Q: The target is a type II toxin-antitoxin system RelE/ParE family toxin from Actinomycetes.

Target sequence: MTAEPRWIPEAVKDLQNGYDWYNKRKPGLGRQLAVDLYKTVDQALQNPLMPRKYKHPKLPAEPWIRKIQLRRFDEYGLFYTVFNGTFWIVAVAHAKRKPGYWIDRLDHLG

Starting nanobody, numbered sequentially along the chain: QVQLVESGGGLVQAGGSLRLSCAASGFTSRIARIAWYRQAPGKEREWVAAIFVFVGVTRYADSVKGRFTISRDNAKNTVYLQMNSLKPEDTAVYYCNVYWADDYDRAYDYWGQGTQVTVSA

The two are predicted to dock like this:
């Protein structure tokens, strides 16, 4: 994948919320979260089908969703898909959130 | 309302440099990302570079890596594209594109009017 990844709007908010939360704990820590996320996005862009498909009873068969856990901020997962040739960031989800809470966001693909 | 103003385009010889500017105003929420796209005559618009303005992370199309640099003045919502080692194939109209989400999680995708870059052999 060499095209620009696209973001579902709520996924942008996921990152903004995480960034703000960590920066309140320590200035600069939110930036480190964002850097870790973008390294994870780069990993996914190189091999988008390498992670196993994420499974949830409410997910449709298509498009598939795959997850990569962030390396340093490992309570966060990057959820993504490829839809019509475009890499989509669907969610940047904290592990304490209800699994699959972001599934309705798939209505925003396109 | 929302305004995107590109500037800095022009005619330059191959090997030369140009700096494009994109001034963004009229937003009510933080800007999610600003990007440059370009479109040569008879071709589809293609992505060139992007900055996720909240954190300053940058990404580049392979065709411009090492030659183009995107940067942002955080105080001014202004994004720059420094273009070095220009080639005739860089000739295109360059468009600024802003993507942001409002407080109701609605996505907005705004485009500027474009600025012409012409690189002569």
């Amino acid at each position: 994948m060499t095209a620009e990844p696209r973001w579902i709007p709520e996924a942008v908010k996921d990152l903004q919320n995480g960034y703000d939360w960590y920066n309140k704990r320590k200035p600069g820590l939110g930036r480190q979260l964002a850097v870790d996320l973008y390294k994870t996005v780069d990993q996914a862009l190189q091999n988008p089908l390498m992670p196993r498909k994420y499974k949830h009873p409410k997910l449709p068969a298509e498009p598939w969703i795959r997850k990569i856990q962030l390396r340093r901020f490992d309570e966060y997962g990057l959820f993504y898909t490829v839809f019509n040739g475009t890499f989509w960031i669907v969610a940047v989800a904290h592990a304490k959130r209800k699994p699959g809470y972001w599934i309705d966001r798939l209505d925003h693909l396109g | 309302q929302v305004q995107l103003v590109e500037s800095g385009g022009g005619l330059v010889q191959a090997g030369g440099s140009l700096r494009l500017s994109c001034a963004a105003s009229g937003f009510t929420s933080r800007i999610a990302r600003i990007a440059w796209y370009r479109q040569a005559p008879g071709k589809e618009r293609e992505w060139v570079a992007a900055i996720f303005v909240f954190v300053g992370v940058t990404r580049y199309a392979d065709s411009v890596k090492g030659r183009f640099t995107i940067s942002r003045d955080n105080a001014k919502n202004t994004v720059y594209l420094q273009m070095n080692s220009l080639k005739p194939e860089d000739t295109a109209v360059y468009y600024c594109n802003v993507y942001w989400a409002d407080d109701y999680d609605r996505a907005y995708d705004y485009w500027g009017q474009g600025t012409q870059v012409t690189v002569s052999a």

A: All structures and binding outcomes here are computed predictions, not measurements.

Q: What happens with glutamine in place of Phe52 and proline in place of Val57, in the binder's CDR2?

A: Predicted binding is essentially unchanged, so the starting design stays the baseline. Phe52 rests against target Leu15 and Tyr38. Glutamine loses the leucine but adds a hydrogen bond to the tyrosine, which may compensate. Proline touches that tyrosine as valine does.

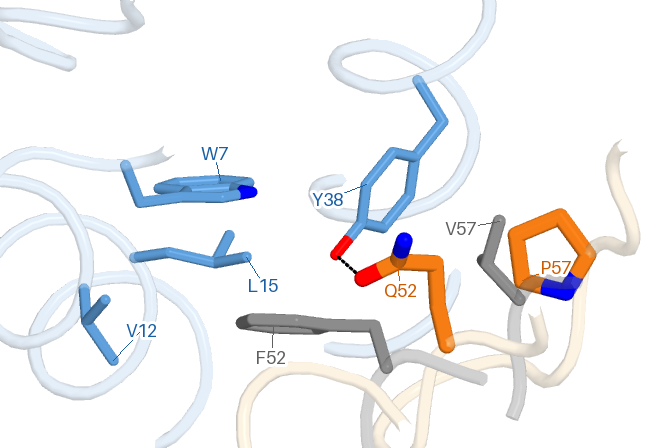
Glutamine in place of Phe52 and proline in place of Val57 (old side chains gray, new orange), near target Leu15 and Tyr38 (blue). These views use one predicted model apiece and draw its polar contacts as dashes; the text counts only contacts that most of the models share.

Q: And leucine in place of Tyr99 with tyrosine in place of Asp103, in CDR3?

A: This variant underperforms in silico and has no reliable pose. In the baseline, Tyr99 lies against target Trp7 and hydrogen-bonds to its backbone, while Asp103 only grazes target Lys13. Leucine's side chain cannot make that bond, a plausible cost.

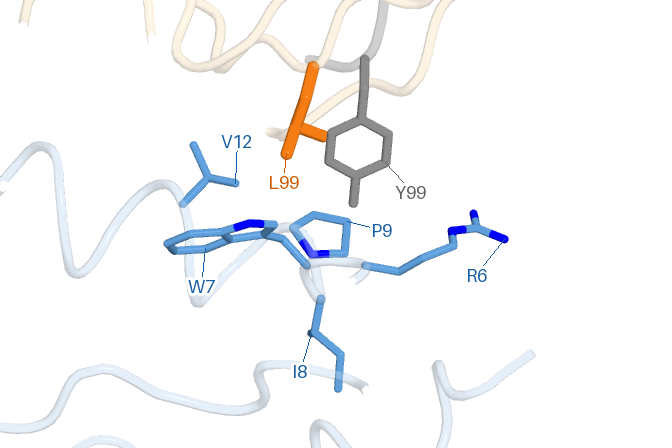
Leucine in place of Tyr99, near target Arg6 and Trp7.

Q: What about serine in place of Arg30 in CDR1, with methionine in place of Arg59 in CDR2?

A: Predicted binding is greatly reduced. Arg30 forms a salt bridge with target Asp20, while Arg59 pairs with target Asp42 and leans on target Pro5 and Tyr38. Neutral side chains cannot keep those bridges, though the variant's actual placement is uncertain.

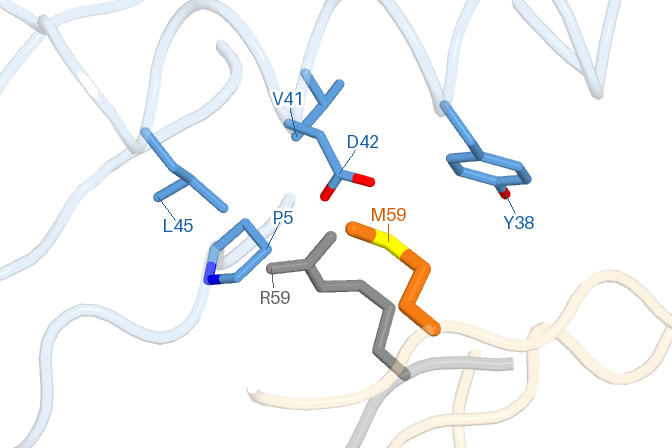
Methionine in place of Arg59, near target Pro5, Tyr38 and Asp42.

Q: Histidine in place of Arg30, with glutamate in place of Ala101 in CDR3?

A: The modelled interface deteriorates sharply, leaving no dependable pose. Histidine is a poorer partner for target Asp20, and glutamate brings a charge where alanine's methyl group meets target Pro9. Either could contribute.

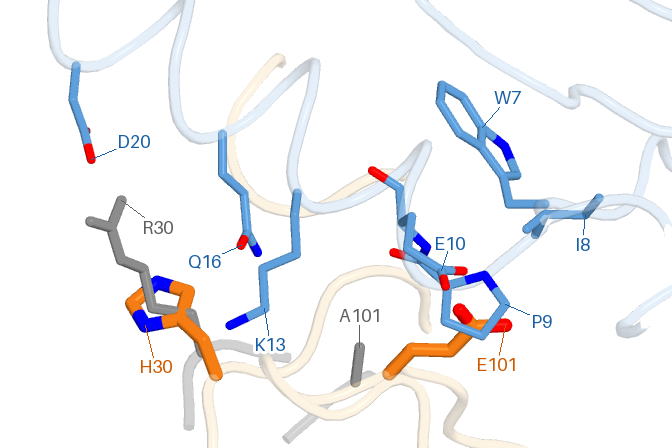
Glutamate in place of Ala101 and histidine in place of Arg30, laid onto the baseline pose near target Pro9 and Asp20.

Q: How does leucine in place of Val57 fare with histidine in place of Tyr99?

A: It underperforms in silico, and its contacts are unresolved. Leucine adds bulk where valine meets target Tyr38. Histidine can form hydrogen bonds, but may be too short to reach the backbone of target Trp7.

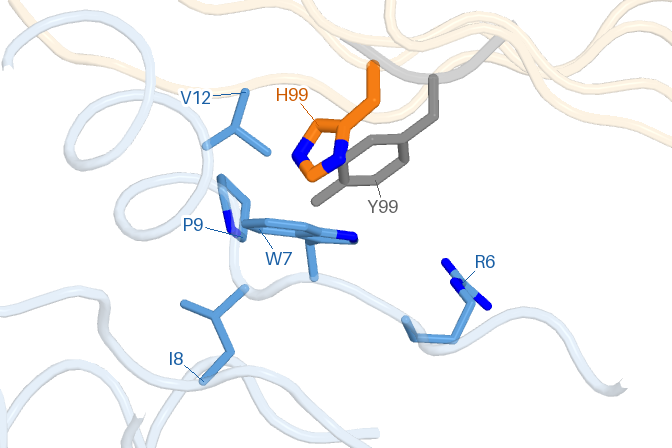
Histidine in place of Tyr99, near target Trp7 and Pro9.

Q: And phenylalanine in place of Val55 in CDR2, with threonine in place of Asp105 in CDR3?

A: Predicted binding is about the same, and neither is kept. Phenylalanine retains valine's contacts with target Tyr19 and Ala34 and also reaches target Leu15 and Gln16. Threonine removes a negative charge near target Glu10, but gives up packing there and on target Lys13. Target Glu4 gains a salt bridge with binder Arg59 and loses a hydrogen bond with binder Tyr37. Gains and losses may cancel.

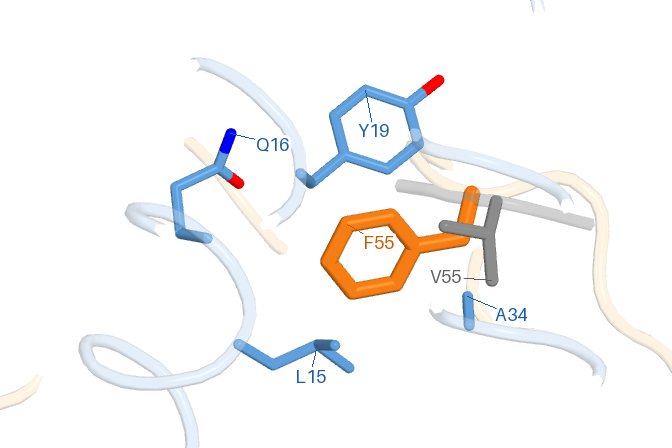
Phenylalanine in place of Val55, near target Leu15, Gln16, Tyr19 and Ala34.

Q: Isoleucine in place of Ala35 in CDR1, with leucine in place of Asp103?

A: The variant underperforms badly in silico and cannot be placed with confidence. Ala35 only brushes target Glu4, as Asp103 does target Lys13, so the contacts do not explain so large a drop.

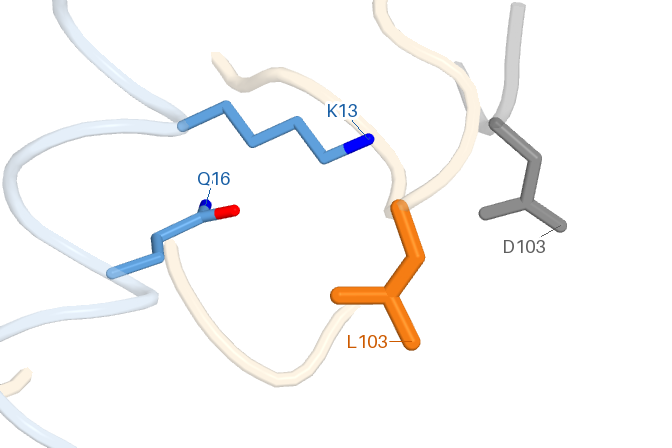
Leucine in place of Asp103, near target Lys13 and Gln16.

Q: What comes of histidine in place of Tyr99 with lysine in place of Ala101?

A: Predicted binding is much reduced, with no trustworthy pose. Tyrosine's bond to target Trp7 is again at risk, and a long, charged lysine may suit the nonpolar ring of target Pro9 poorly.

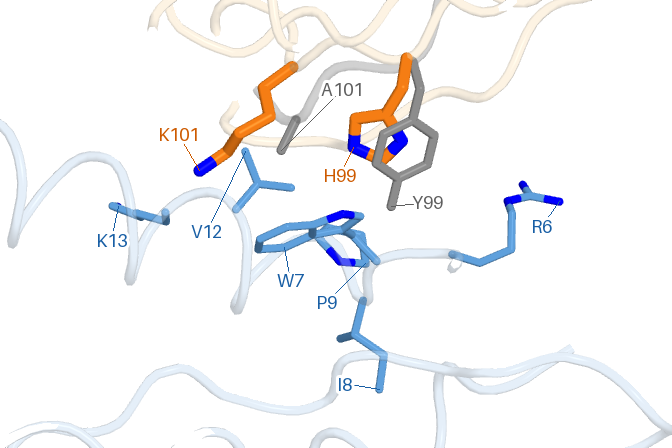
Histidine in place of Tyr99 and lysine in place of Ala101, near target Trp7 and Pro9.

Q: Tyrosine in place of Arg59, with leucine in place of Tyr99?

A: The modelled interface deteriorates severely. No clear pose emerges, but the pair removes both the charge that meets target Asp42 and the hydroxyl suited to the backbone of target Trp7, which could account for it.

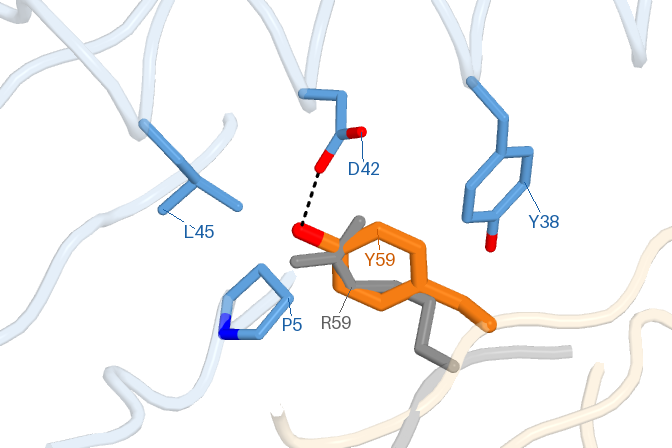
Tyrosine in place of Arg59, near target Tyr38 and Asp42.

Q: And phenylalanine in place of both Arg59 and Tyr99?

A: Predicted binding is reduced, and the pose is uncertain. The rings could still lie against target Tyr38 and Trp7, but offer no salt bridge or hydrogen bond. Packing alone seems insufficient at one or both positions.

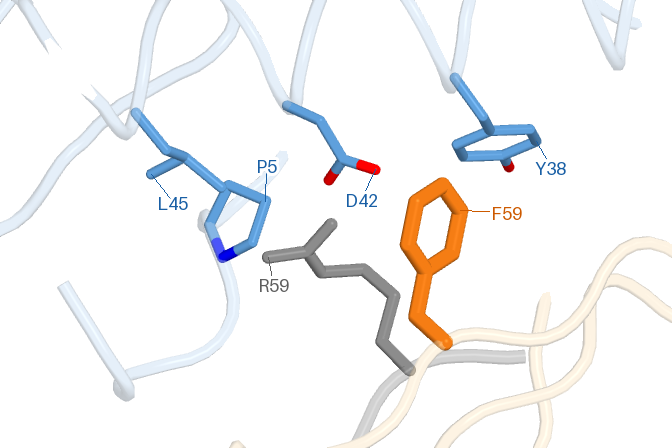
Phenylalanine in place of Arg59, near target Pro5, Tyr38 and Asp42.

Q: What about glycine in place of Ala35 with lysine in place of Arg59?

A: This one underperforms in silico, without a settled pose. Lysine keeps the charge but lacks arginine's flat, branched tip, which may fit target Tyr38 and Asp42 better. Alternatively, glycine may loosen the binder's backbone near target Glu4.

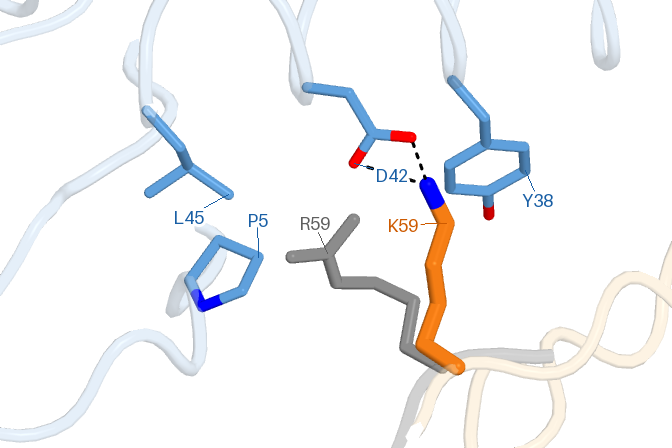
Lysine in place of Arg59, near target Tyr38 and Asp42.

Q: Glycine in place of Asp105 and glutamate in place of Ala107, both in CDR3?

A: Predicted binding is sharply reduced, and the new contacts are unknown. Asp105 lies against target Glu10 and Lys13, and Ala107 against target Pro9. Glycine may make the loop too flexible, or glutamate may be too large and polar beside the proline.

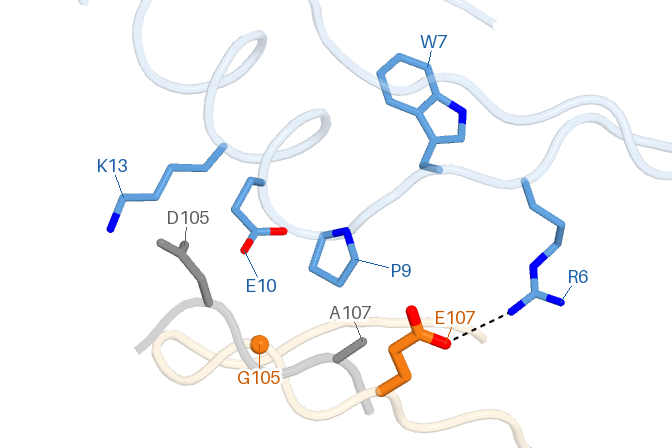
Glycine in place of Asp105 and glutamate in place of Ala107, near target Pro9, Glu10 and Lys13.

Q: How about glutamine in place of Arg30, with asparagine in place of Asp102 in CDR3?

A: It roughly matches the baseline in silico and is not adopted. Neither new residue holds a steady contact, so the bridge to target Asp20 and a faint touch on target Lys13 disappear, along with some packing elsewhere. That bridge therefore looks dispensable, which casts suspicion on the replacements at Arg59 and Ala101 in the earlier Arg30 variants.

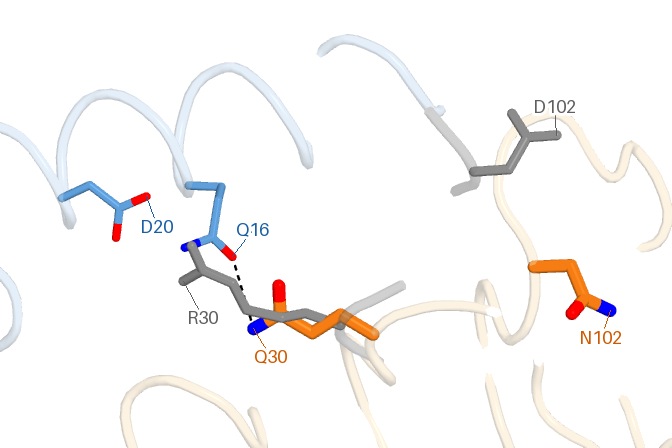
Glutamine in place of Arg30 and asparagine in place of Asp102, with target Gln16 and Asp20.

Q: Alanine in place of Phe54 in CDR2, with tryptophan in place of Tyr99?

A: The modelled interface deteriorates greatly, with no convincing pose. Alanine lacks the ring that covers target Gln16 and Tyr19, and tryptophan probably cannot copy tyrosine's bonding geometry at target Trp7. Their effects cannot be separated.

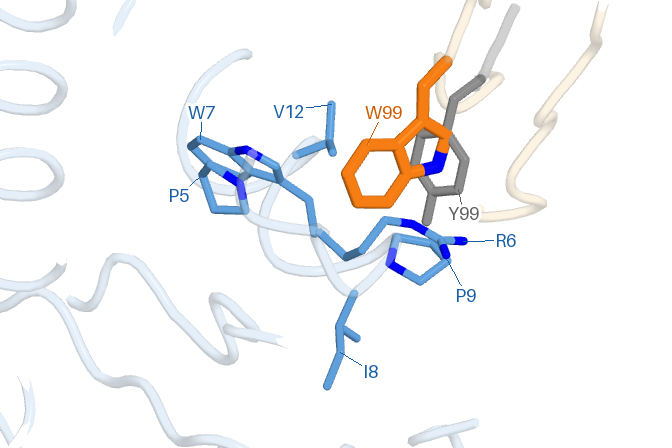
Tryptophan in place of Tyr99, near target Arg6, Trp7 and Pro9.

Q: And serine in place of Asp102 with asparagine in place of Asp103?

A: Predicted binding is effectively unchanged, so the baseline stands. Both aspartates merely skim target Lys13. Serine makes no lasting contact, while asparagine hydrogen-bonds to target Gln16. The pose shifts, bringing binder Ile31 onto target Val12 and Leu15 as binder Ala32 and Phe52 lose those contacts, apparently an even trade.

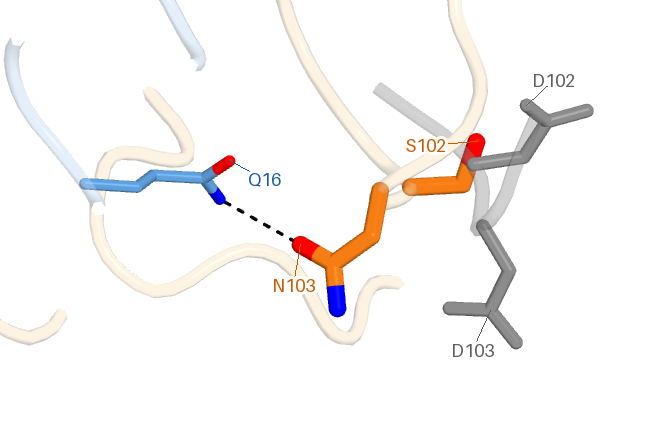
Asparagine in place of Asp103 and serine in place of Asp102, with target Gln16 and the old binder laid onto the new pose.

Q: Glycine in place of Phe52, with glutamate in place of Asp102?

A: The variant underperforms heavily in silico, and its placement is unclear. Asp102 hardly touches the target, whereas Phe52 meets target Leu15 and Tyr38. The tolerated glutamine at 52 still reaches that tyrosine, so losing the side chain altogether is the likelier cause.

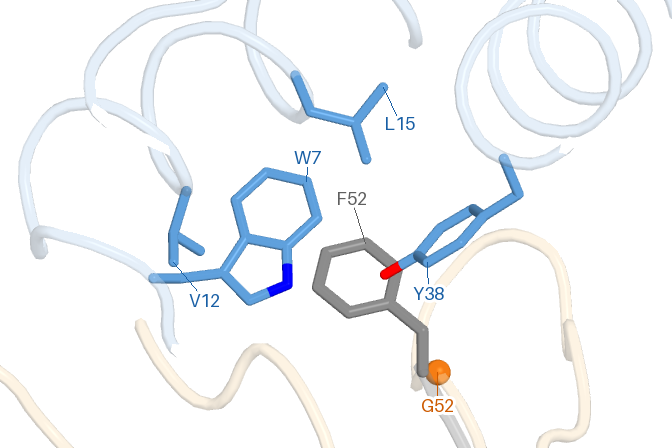
Glycine in place of Phe52, laid onto the baseline pose near target Leu15 and Tyr38.

Q: What about phenylalanine in place of Val55 with aspartate in place of Gly56, in CDR2?

A: Predicted binding is improved, and this variant becomes the baseline. Phenylalanine again extends beyond target Tyr19 and Ala34 to Leu15 and Gln16. Where glycine has no steady contact, aspartate makes a salt bridge and a backbone hydrogen bond with target Arg31. Binder Ala32 and Phe52 lose touch with target Val12 and Leu15, respectively. The earlier Phe55 variant brings no gain, which points toward the new charge pair, although its Thr105 clouds the comparison.

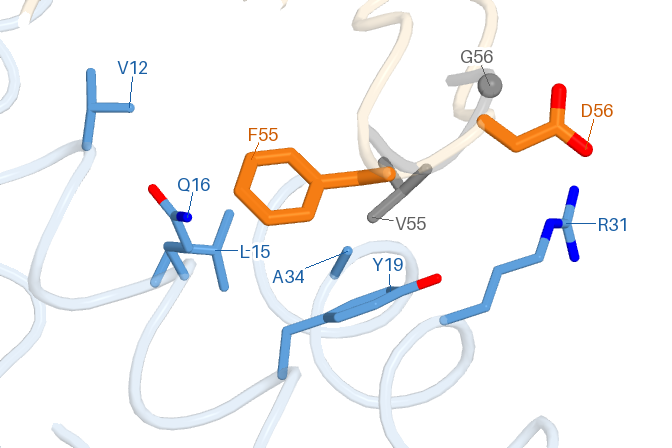
Phenylalanine in place of Val55 and aspartate in place of Gly56, near target Leu15, Tyr19 and Arg31.

Q: And phenylalanine in place of Ala101 with threonine in place of Asp105?

A: This variant far outperforms the new baseline in silico, and both replacements are carried forward. Alanine touches only target Pro9, while phenylalanine spans target Trp7, Pro9 and Val12. Binder Phe55 and Tyr104 also gain contact with that valine. Threonine gives up the salt bridge that Asp105 makes with target Lys13 in that baseline, but removes the like charge beside target Glu10 and just brushes target Pro9. Covering the nonpolar patch plausibly drives the gain, and fits the poor showing of charged residues at 101, though no variant isolates it.

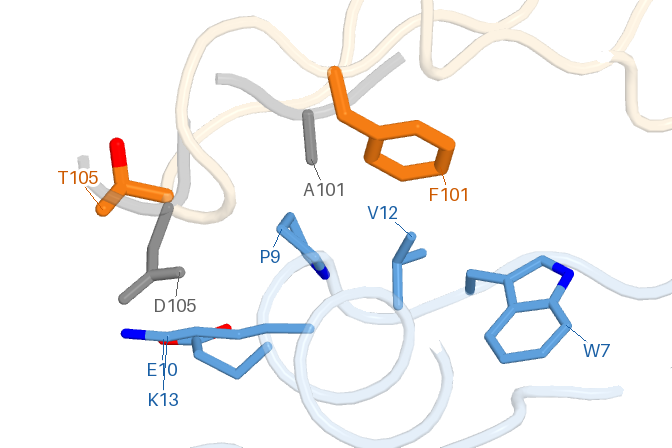
Phenylalanine in place of Ala101 and threonine in place of Asp105, near target Trp7, Pro9, Glu10 and Val12.

Q: Leucine in place of Phe52, with serine in place of Thr58, in CDR2?

A: Predicted binding is greatly reduced, so neither is kept. In this baseline Phe52 contacts target Trp7, Val12 and Tyr38, and leucine keeps only the tyrosine. Neither residue at 58 steadily touches the target. Binder Phe55 also loses target Val12, Asp56 its bridge to target Arg31, and Tyr104 its packing on target Gln16. Leucine may fall short because it offers neither the ring's reach nor glutamine's hydrogen bond.

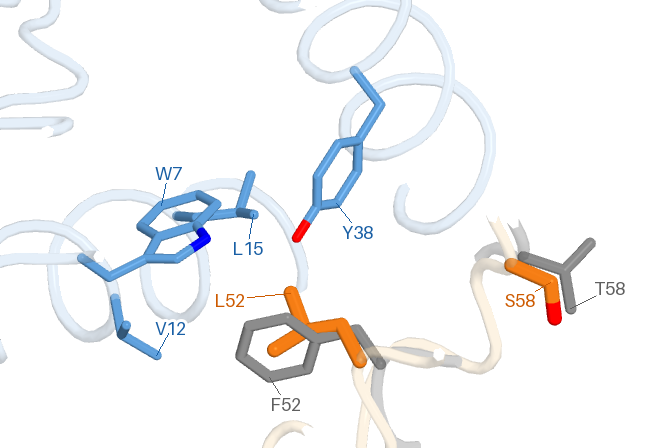
Leucine in place of Phe52 and serine in place of Thr58, with target Trp7, Val12 and Tyr38.

Q: Which design is best overall?

A: The one carrying Phe55, Asp56, Phe101 and Thr105. It far outperforms the starting design in silico, and its interface is predicted with confidence.

Final sequence: QVQLVESGGGLVQAGGSLRLSCAASGFTSRIARIAWYRQAPGKEREWVAAIFVFFDVTRYADSVKGRFTISRDNAKNTVYLQMNSLKPEDTAVYYCNVYWFDDYTRAYDYWGQGTQVTVSA

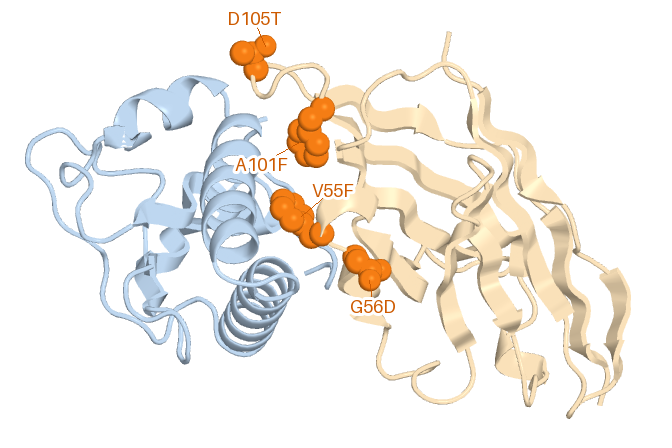
The final complex, with the target pale blue, the binder pale orange and side chains that differ from the start as orange spheres.

Q: What does this target want from a binder?

A: The predictions favor aromatic side chains over its nonpolar surface. Binder Phe101 covers target Trp7, Pro9 and Val12, Phe52 reaches from that patch to target Tyr38, and Phe54, Phe55 and Tyr104 line the target helix from Val12 to Tyr19.

They also favor well-placed polar partners: tyrosine at 99 for the backbone of target Trp7, arginine at 59 for target Glu4 and Asp42, and aspartate at 56 for target Arg31. Binder Arg33 and Asp109 pair with target Glu4 and Arg6, but are untested. Positions 30, 102 and 103 accept some neutral polar residues in the starting design.

The predictions argue against replacing Tyr99 or Arg59, putting glycine or leucine at 52, stripping the ring from 54, or placing a charge at 101 or 107 beside target Pro9. Because the replacements all come in pairs, each of these preferences remains an inference.